Side-chain changes in a minibinder against a DUF402 domain-containing protein

The target was a DUF402 domain-containing protein from Chloroflexota.

Target sequence: MRQFTIIKRDAASQEQLRYSGVLHQQTAEYLCIDARFELADRDLGYIQLRQGDHFREWFYFGRWYNIFRVGDAQSGALKGWYCNITRPPRLGVQQIMADDLCLDLFVYPDGRALLLDEAEFAQLAISMNERAAARQAVAELRRMVARRQPPFDEISAAIRGRGGSPAPAH

Starting 68-residue minibinder: MERREKIRELLRLAREMVRNGIPLAPSFVYVLIEAGHRPTEAAFSSLTDDDLDRLIESARSALRRARQ

Predicted starting complex, target first:
């Protein structure tokens, strides 16, 4: 199994953490890795994580977002998508790095979307051009969801779940 | 080791791993997403004692391997 290192930096380009995932696919458009949630069950409100839940993570070259699909540990059933707003990633030798801009969009299996951490995003010291790019990324994600474009092609209109609070913890 | 001390130790270890370019377990990322993507005491305060022990041992093991 081929490992990739994912390097998260903050908006000041300071490394906050790095982790490893298993390479699933690399194309001209993205790097896709697999990882698992290995801690005890956690309820985040908008999603309930179980130990062993599968994370499939797309890091798109030239785009201001990545997308994490979360699947149930045993059945593989879709729990939702976690979309992080970032500066475009930089690919290295078995590494990929991006600067996180705090803003996140959670997409439920039925296609409802929850925008997270707006207050933290509002406080970032970034340029007006970067603010516009981040907002355009959110708008693009919402269009992809509405059109069920991959990786949102699993959206089912038959599922009408209630999400958690739109105001996440810090 | 008491719970508060575990939280502080995990934070110290996580920062040391970042300083040395050593990857964390992926579960750190998923915990930190909720807390604004930063390794802080607040971010780790929601973990169970068993998860704190698990992450501490994982971090210590990774640091030991990096010194060999």
């Amino acid at each position: 199994m081929r490992q990739f290192t994912i390097i998260k930096r903050d908006a000041a380009s300071q490394e906050q953490l790095r982790y490893s995932g298993v390479l699933h696919q690399q194309t001209a458009e993205y790097l896709c890795i697999d990882a698992r949630f290995e801690l005890a069950d956690r309820d985040l409100g908008y999603i309930q994580l179980r130990q062993g839940d599968h994370f499939r993570e797309w890091f798109y070259f030239g785009r201001w977002y990545n997308i994490f699909r979360v699947g149930d540990a045993q059945s593989g059933a879709l729990k939702g998508w976690y979309c992080n707003i970032t500066r475009p990633p930089r690919l290295g030798v078995q590494q990929i790095m991006a600067d996180d801009l705090c803003l996140d969009l959670f997409v439920y299996p039925d296609g409802r979307a929850l925008l997270l951490d707006e207050a933290e995003f509002a406080q970032l010291a970034i340029s007006m051009n970067e603010r516009a790019a981040a907002r355009q990324a959110v708008a693009e994600l919402r269009r992809m969801v509405a059109r069920r474009q991959p990786p949102f092609d699993e959206i089912s209109a038959a599922i009408r779940g209630r999400g958690g609070s739109p105001a996440p913890a810090h | 080791m008491e719970r508060r001390e575990k939280i502080r130790e995990l934070l110290r270890l996580a920062r040391e791993m970042v300083r040395n370019g050593i990857p964390l377990a992926p579960s750190f990322v998923y915990v930190l997403i909720e807390a604004g993507h930063r390794p802080t005491e607040a971010a780790f305060s929601s973990l169970t004692d068993d998860d704190l022990d698990r992450l501490i041992e994982s971090a210590r093991s990774a640091l030991r391997r990096a010194r060999q």

All structures and binding effects were predicted in silico, and none was measured.

The first variant carried P26A, in helix 2 of the binder, where the proline had rested against the target's Tyr19 and Ala35. It was predicted to bind more avidly than the starting design and became the reference, the design on which further changes were made. Ala26 only grazed target Tyr19, Ser20, Ala35 and Arg36, and binder His37 lost a hydrogen bond to target Lys8 and its contact with Asp100. The contacts did not explain the gain, though removing a rigid proline may have let the helix settle better.

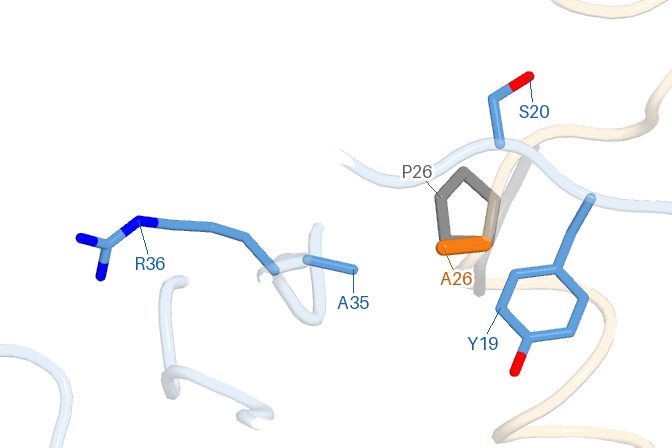
P26A, with the old side chain in gray, the new one in orange, and target Tyr19, Ser20, Ala35 and Arg36 in blue. In every panel, a dashed line is a polar contact in that particular model; the description keeps to bonds found in a majority of the models.

R38E reversed the charge of a binder loop residue that had formed a salt bridge with target Asp10. Modelled binding was far looser, and Arg38 was kept. The variant could not be placed on the target with confidence. Most likely an attraction had been replaced by repulsion between two carboxylates.

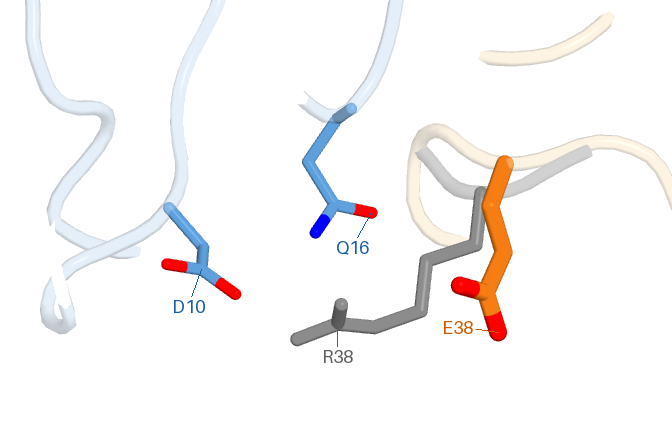
R38E beside target Asp10 and Gln16.

S46E, in helix 3, replaced a serine that had hydrogen-bonded to target Arg42. The change seemed not to matter for predicted binding and was not adopted. Glu46 made only glancing contact with the arginine, so the opposite charges apparently brought no net benefit.

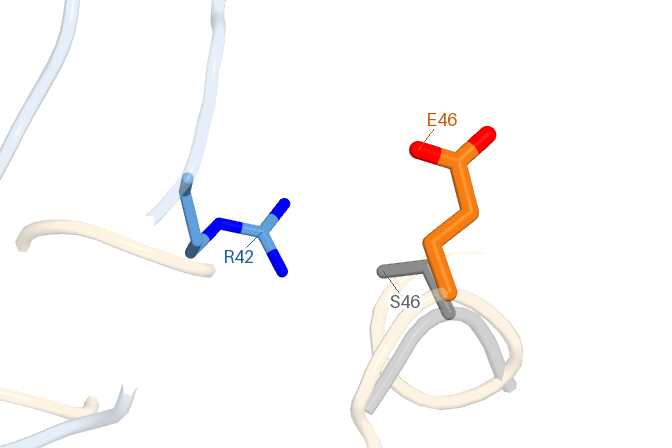
S46E beside target Arg42.

P39A removed a binder loop proline that had only brushed target Gln16. The binder was expected to bind far less avidly, so Pro39 stayed. No reliable bound structure emerged. So slight a contact could hardly account for the loss, but the proline may have shaped the loop that presented neighbouring Arg38.

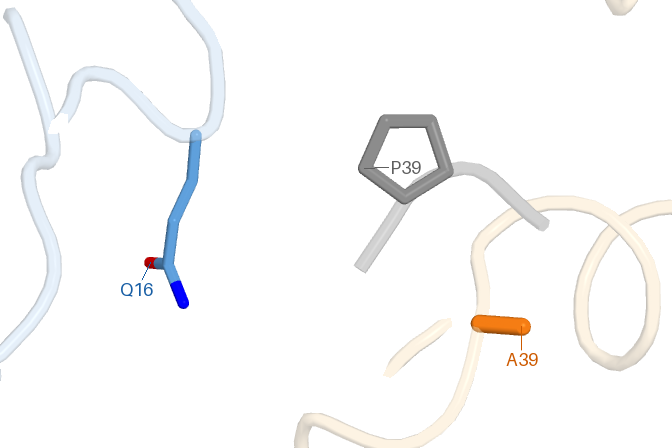
P39A laid onto the earlier design's pose, with target Gln16.

E34M, in helix 2, replaced a glutamate that lay against target Leu44 in the reference. The variant was computed to bind more avidly and became the new reference. Met34 packed against target Leu44, Phe55 and Tyr82 and made a backbone hydrogen bond with Tyr46. Binder Ser27 gained contact with target Phe37 and a hydrogen bond to the Arg36 backbone, while binder Tyr30 reached target Tyr19. A flexible nonpolar side chain probably suited this largely aromatic patch better than a carboxylate.

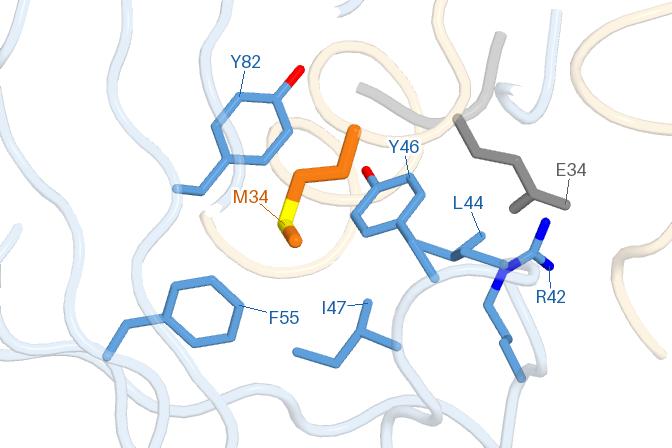
E34M among target Arg42, Leu44, Tyr46, Ile47, Phe55 and Tyr82.

V29A/H37G shortened two binder side chains. Val29, in helix 2, had touched target Leu17 and Tyr19, while His37, in the following loop, had no consistent partner. Predicted binding was tighter, and both changes were carried forward. Ala29 kept only the Tyr19 contact, and Gly37 skimmed target Lys8 and Gln16. Binder Leu32 gained target Leu17, binder Ile33 traded target Tyr82 for Tyr19, and binder Val31 lost target Phe37. Less bulk may have let the helix reseat on the target's strands, but neither change could be credited alone.

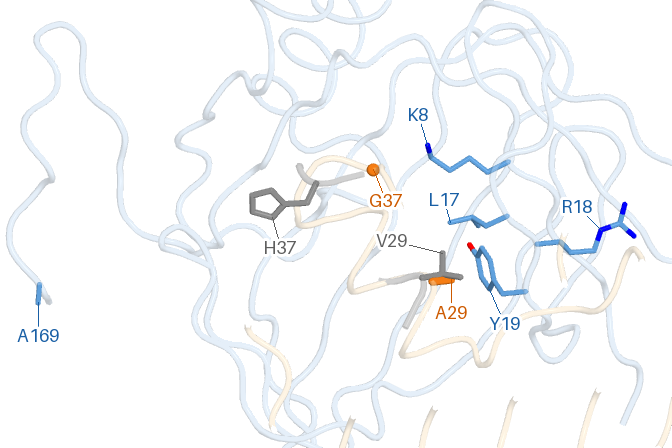
V29A/H37G with target Lys8, Leu17, Arg18 and Tyr19.

A29I put a larger, branched side chain where the alanine had touched target Tyr19. In the predictions this hurt binding badly, and Ala29 was retained. Ile29 reached both Leu17 and Tyr19 of the target, and binder Val18 and Ile33 picked up contacts, but Ser27 and Tyr30 lost those that had arrived with Met34. The extra bulk plausibly pushed helix 2 out of its best seating.

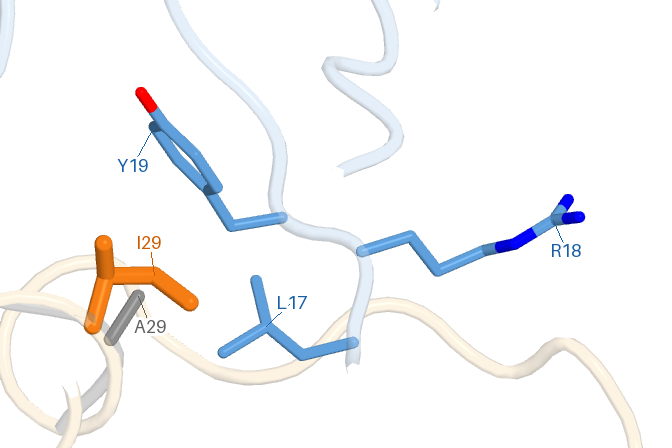
A29I with target Leu17, Arg18 and Tyr19.

L55M, in helix 4, replaced a leucine that had packed against target Leu39. With methionine there, the binder was predicted to bind less avidly, and the change was dropped. Met55 touched the same residue, so the contacts offered no explanation, although branched leucine may have fitted more snugly.

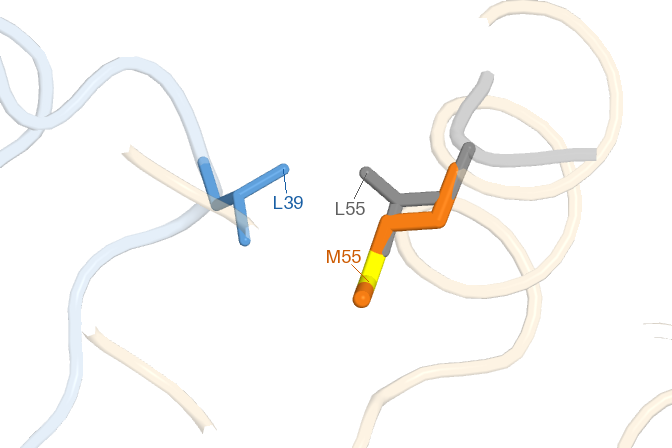
L55M beside target Leu39.

I22V/S46D altered a loop isoleucine that had grazed target Arg18 and the serine bonded to target Arg42. The variant was expected to bind about as avidly as the reference, which stayed in place. Val22 and Asp46 each touched the same partner only lightly, suggesting that neither position contributed much, unless their effects cancelled.

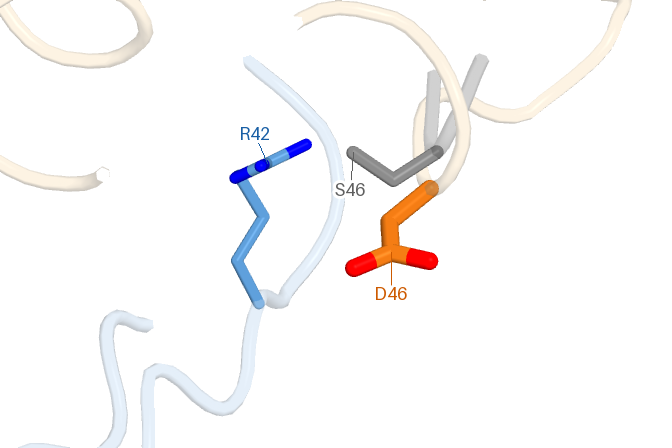
The S46D change of this pair, beside target Arg42.

I33A cut back a helix 2 residue that had packed against target Lys8, Leu17, Tyr19 and Phe68. Computed binding was much looser, and Ile33 was kept. Ala33 retained only a faint contact with Lys8, and binder Tyr30 lost target Phe37. The small side chain probably left a gap in the hydrophobic centre of the interface.

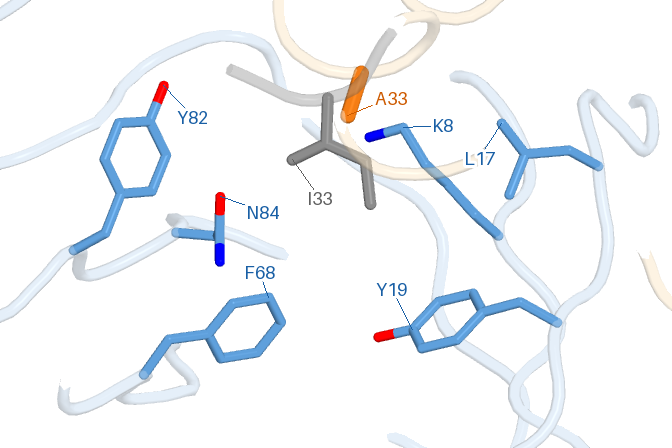
I33A among target Lys8, Leu17, Tyr19, Phe68, Tyr82 and Asn84.

S46R/L55Y enlarged the serine bonded to target Arg42 and the leucine resting on target Leu39. The pair appeared to harm predicted binding greatly and was discarded. Arg46 made a backbone hydrogen bond with Arg42, and Tyr55 still met Leu39. Binder Ser27 gained contact with target Glu38, and target Phe37 touched binder Val31 instead of Tyr30. Adjacent positive charges, an oversized ring or both could have been responsible.

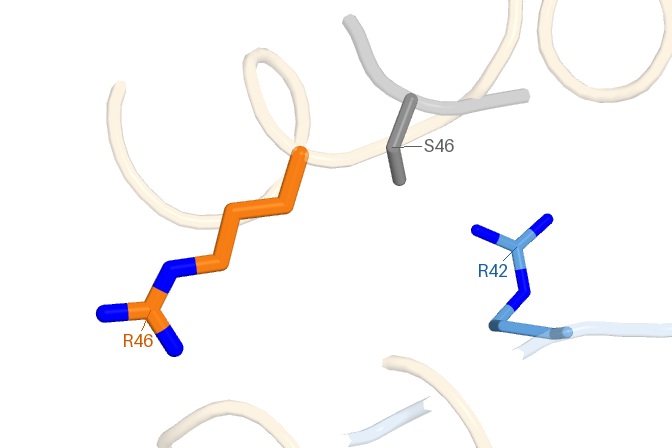
The S46R change of this pair, beside target Arg42.

S46D was then made alone, again replacing the serine bonded to target Arg42. The binder was predicted to bind much as before, and Ser46 remained. This time Asp46 formed a salt bridge with the arginine. As with glutamate, a negative charge added nothing evident, perhaps because pairing the charges barely repaid the cost of shedding their water.

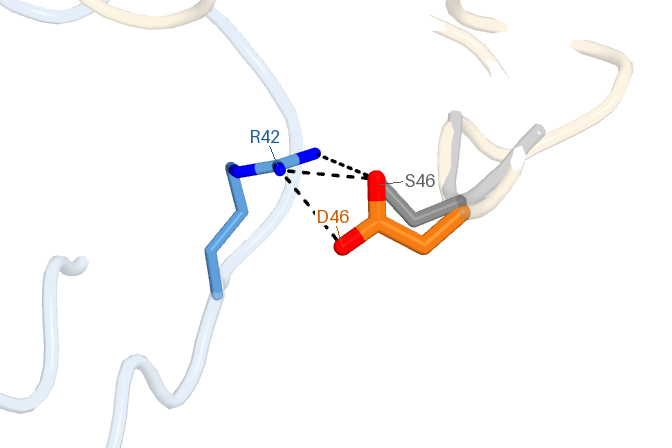
S46D beside target Arg42.

I22V alone trimmed the loop residue that had lightly touched target Arg18. Its modelled binding roughly matched the reference, and it was not carried forward. Val22 made the same marginal contact. Both halves of I22V/S46D had now proved neutral in the predictions, which argued against cancelling effects.

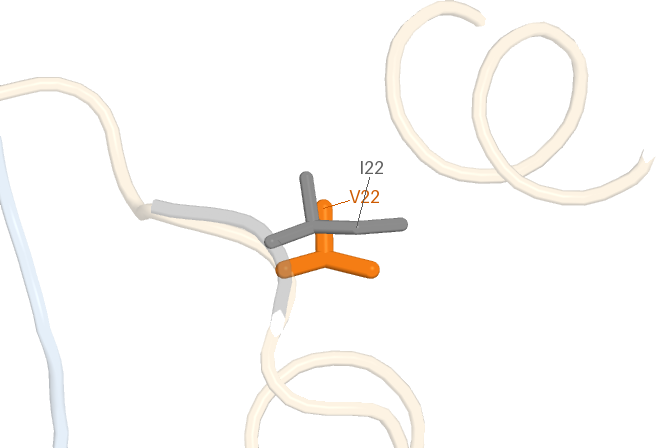
I22V, with no target residue close enough to be drawn.

P23F replaced a binder loop proline that had sat against target Arg18 and Tyr19. The prediction was for far looser binding, so Pro23 stayed. The variant's position on the target was too uncertain to assign contacts. The proline may have held the loop so that binder Gly21 and Leu24 could make their backbone hydrogen bonds with target Arg18, or phenylalanine may simply have been too large.

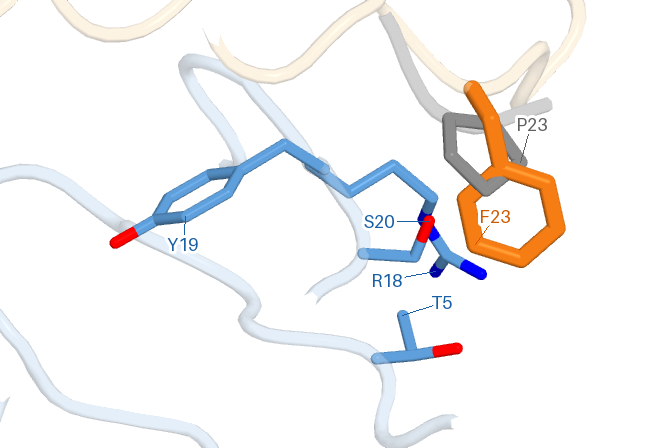
P23F with target Thr5, Arg18, Tyr19 and Ser20.

L55N placed a polar amide where the binder's leucine had met target Leu39. This seemed to damage computed binding severely, and the leucine was kept. Asn55 scarcely reached Leu39, and target Phe37 again touched binder Val31 in place of Tyr30. Together with the methionine result, this suggested that the site needed both leucine's nonpolar surface and its shape.

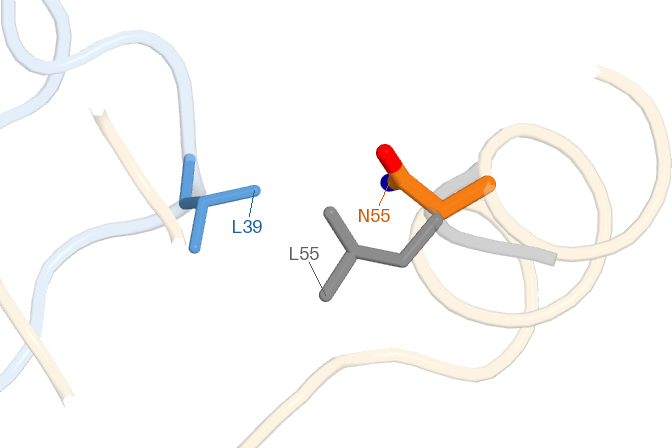
L55N beside target Leu39.

A29V/M34E restored two starting residues in helix 2. Ala29 had touched target Tyr19, and Met34 had engaged target Leu44, Tyr46, Phe55 and Tyr82. With both restored, the binder was expected to bind far less avidly, and the reference stood. Val29 regained target Leu17, while Glu34 kept Leu44 and formed a salt bridge with target Arg42 but lost the aromatic partners. Binder Ser27 and Tyr30 shed the same contacts as with A29I. The salt bridge apparently could not make up for lost packing, though the share of each change was unresolved.

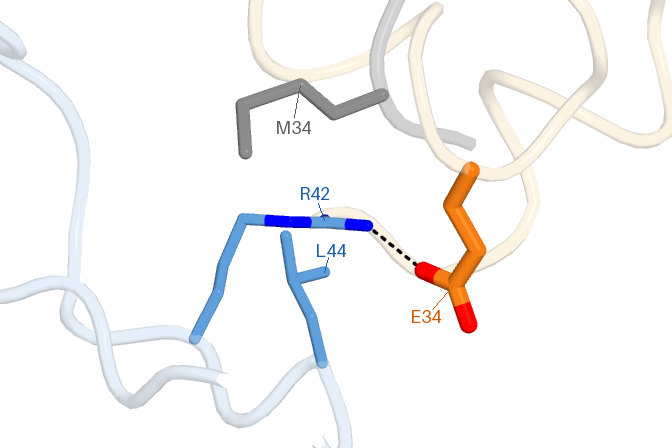
M34E with target Arg42 and Leu44, the old binder laid onto the new pose.

V18Q, in helix 1, replaced a valine that had leaned on target Glu15. The variant was predicted to bind less avidly than the reference and was set aside. Gln18 hydrogen-bonded to the backbone of Glu15, which was presumably worth less than the compact valine's packing.

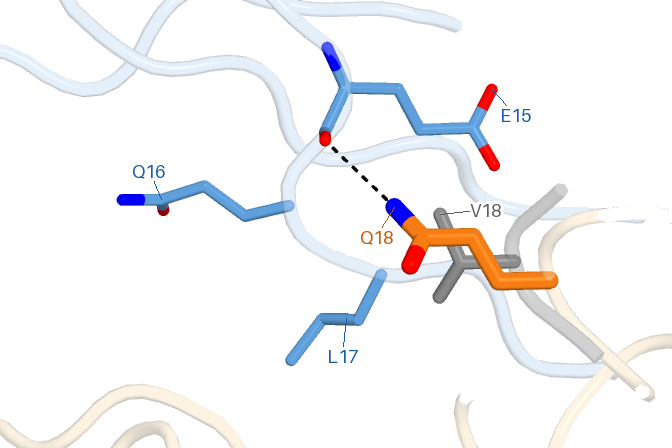
V18Q with target Glu15, Gln16 and Leu17.

F44V shrank a helix 3 residue that had made no lasting contact with the target. Modelled binding was tighter, and the variant became the reference. Val44 had no steady target partner either, so the contacts left the gain unexplained. It may have come indirectly, from how the binder's own helices packed.

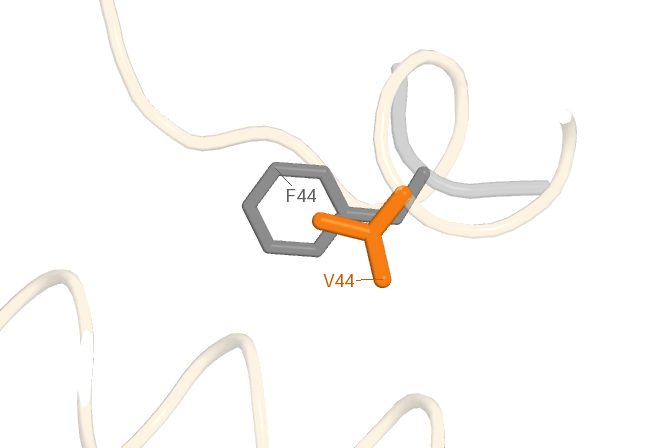
F44V, with no target residue near enough to be shown.

D51E lengthened a helix 4 aspartate that had packed against target Leu39 and hydrogen-bonded to the backbone of Ala40. The change seemed to hurt predicted binding, and Asp51 was kept. Glu51 preserved both interactions and added a salt bridge with target Arg42, while binder Ser27 and Ile33 gained contact with target Glu38 and Phe68, respectively. These additions did not explain the loss, though the longer side chain may have been costlier to hold in place.

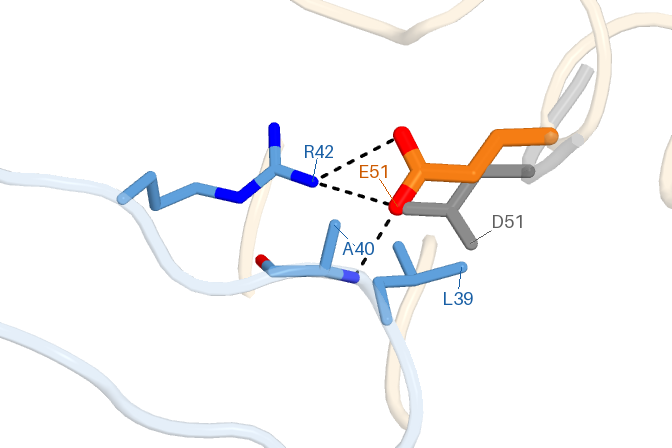
D51E with target Leu39, Ala40 and Arg42.

The best design overall carried P26A/V29A/E34M/H37G/F44V. It was predicted to bind far better than the starting design, with a confidently modelled interface.

Final sequence: MERREKIRELLRLAREMVRNGIPLAASFAYVLIMAGGRPTEAAVSSLTDDDLDRLIESARSALRRARQ

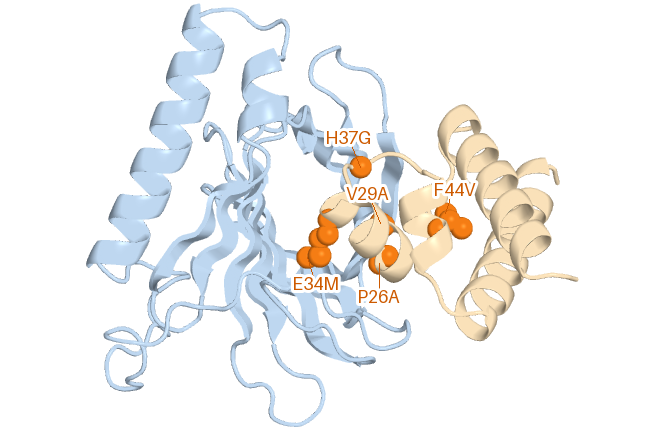
The final complex, with the target in pale blue, the binder in pale orange and the side chains that differ from the start as orange spheres.

The predictions favored a binder that laid helix 2 across the target's nonpolar and aromatic residues. That called for a bulky hydrophobic Ile33 against target Leu17 and Tyr19, a flexible nonpolar Met34 against target Leu44, Phe55 and Tyr82, and small alanines at binder positions 26 and 29. Binder Ser27 and Tyr30, never varied, added packing and hydrogen bonds, the serine to the target's backbone and the tyrosine to its Glu57. Around this helix, the predictions favored keeping the binder's loop prolines at 23 and 39, a positive Arg38 facing target Asp10, a compact Val18, and Leu55 and the short Asp51 against target Leu39. Away from the interface, valine was preferred to phenylalanine at binder position 44, while positions 22 and 46 tolerated valine and acidic residues, respectively.

The changes to avoid in the binder were added bulk at 29, lost bulk at 33, a negative charge at 38 and a polar side chain at 55. New salt bridges to target Arg42 never came with better predicted binding.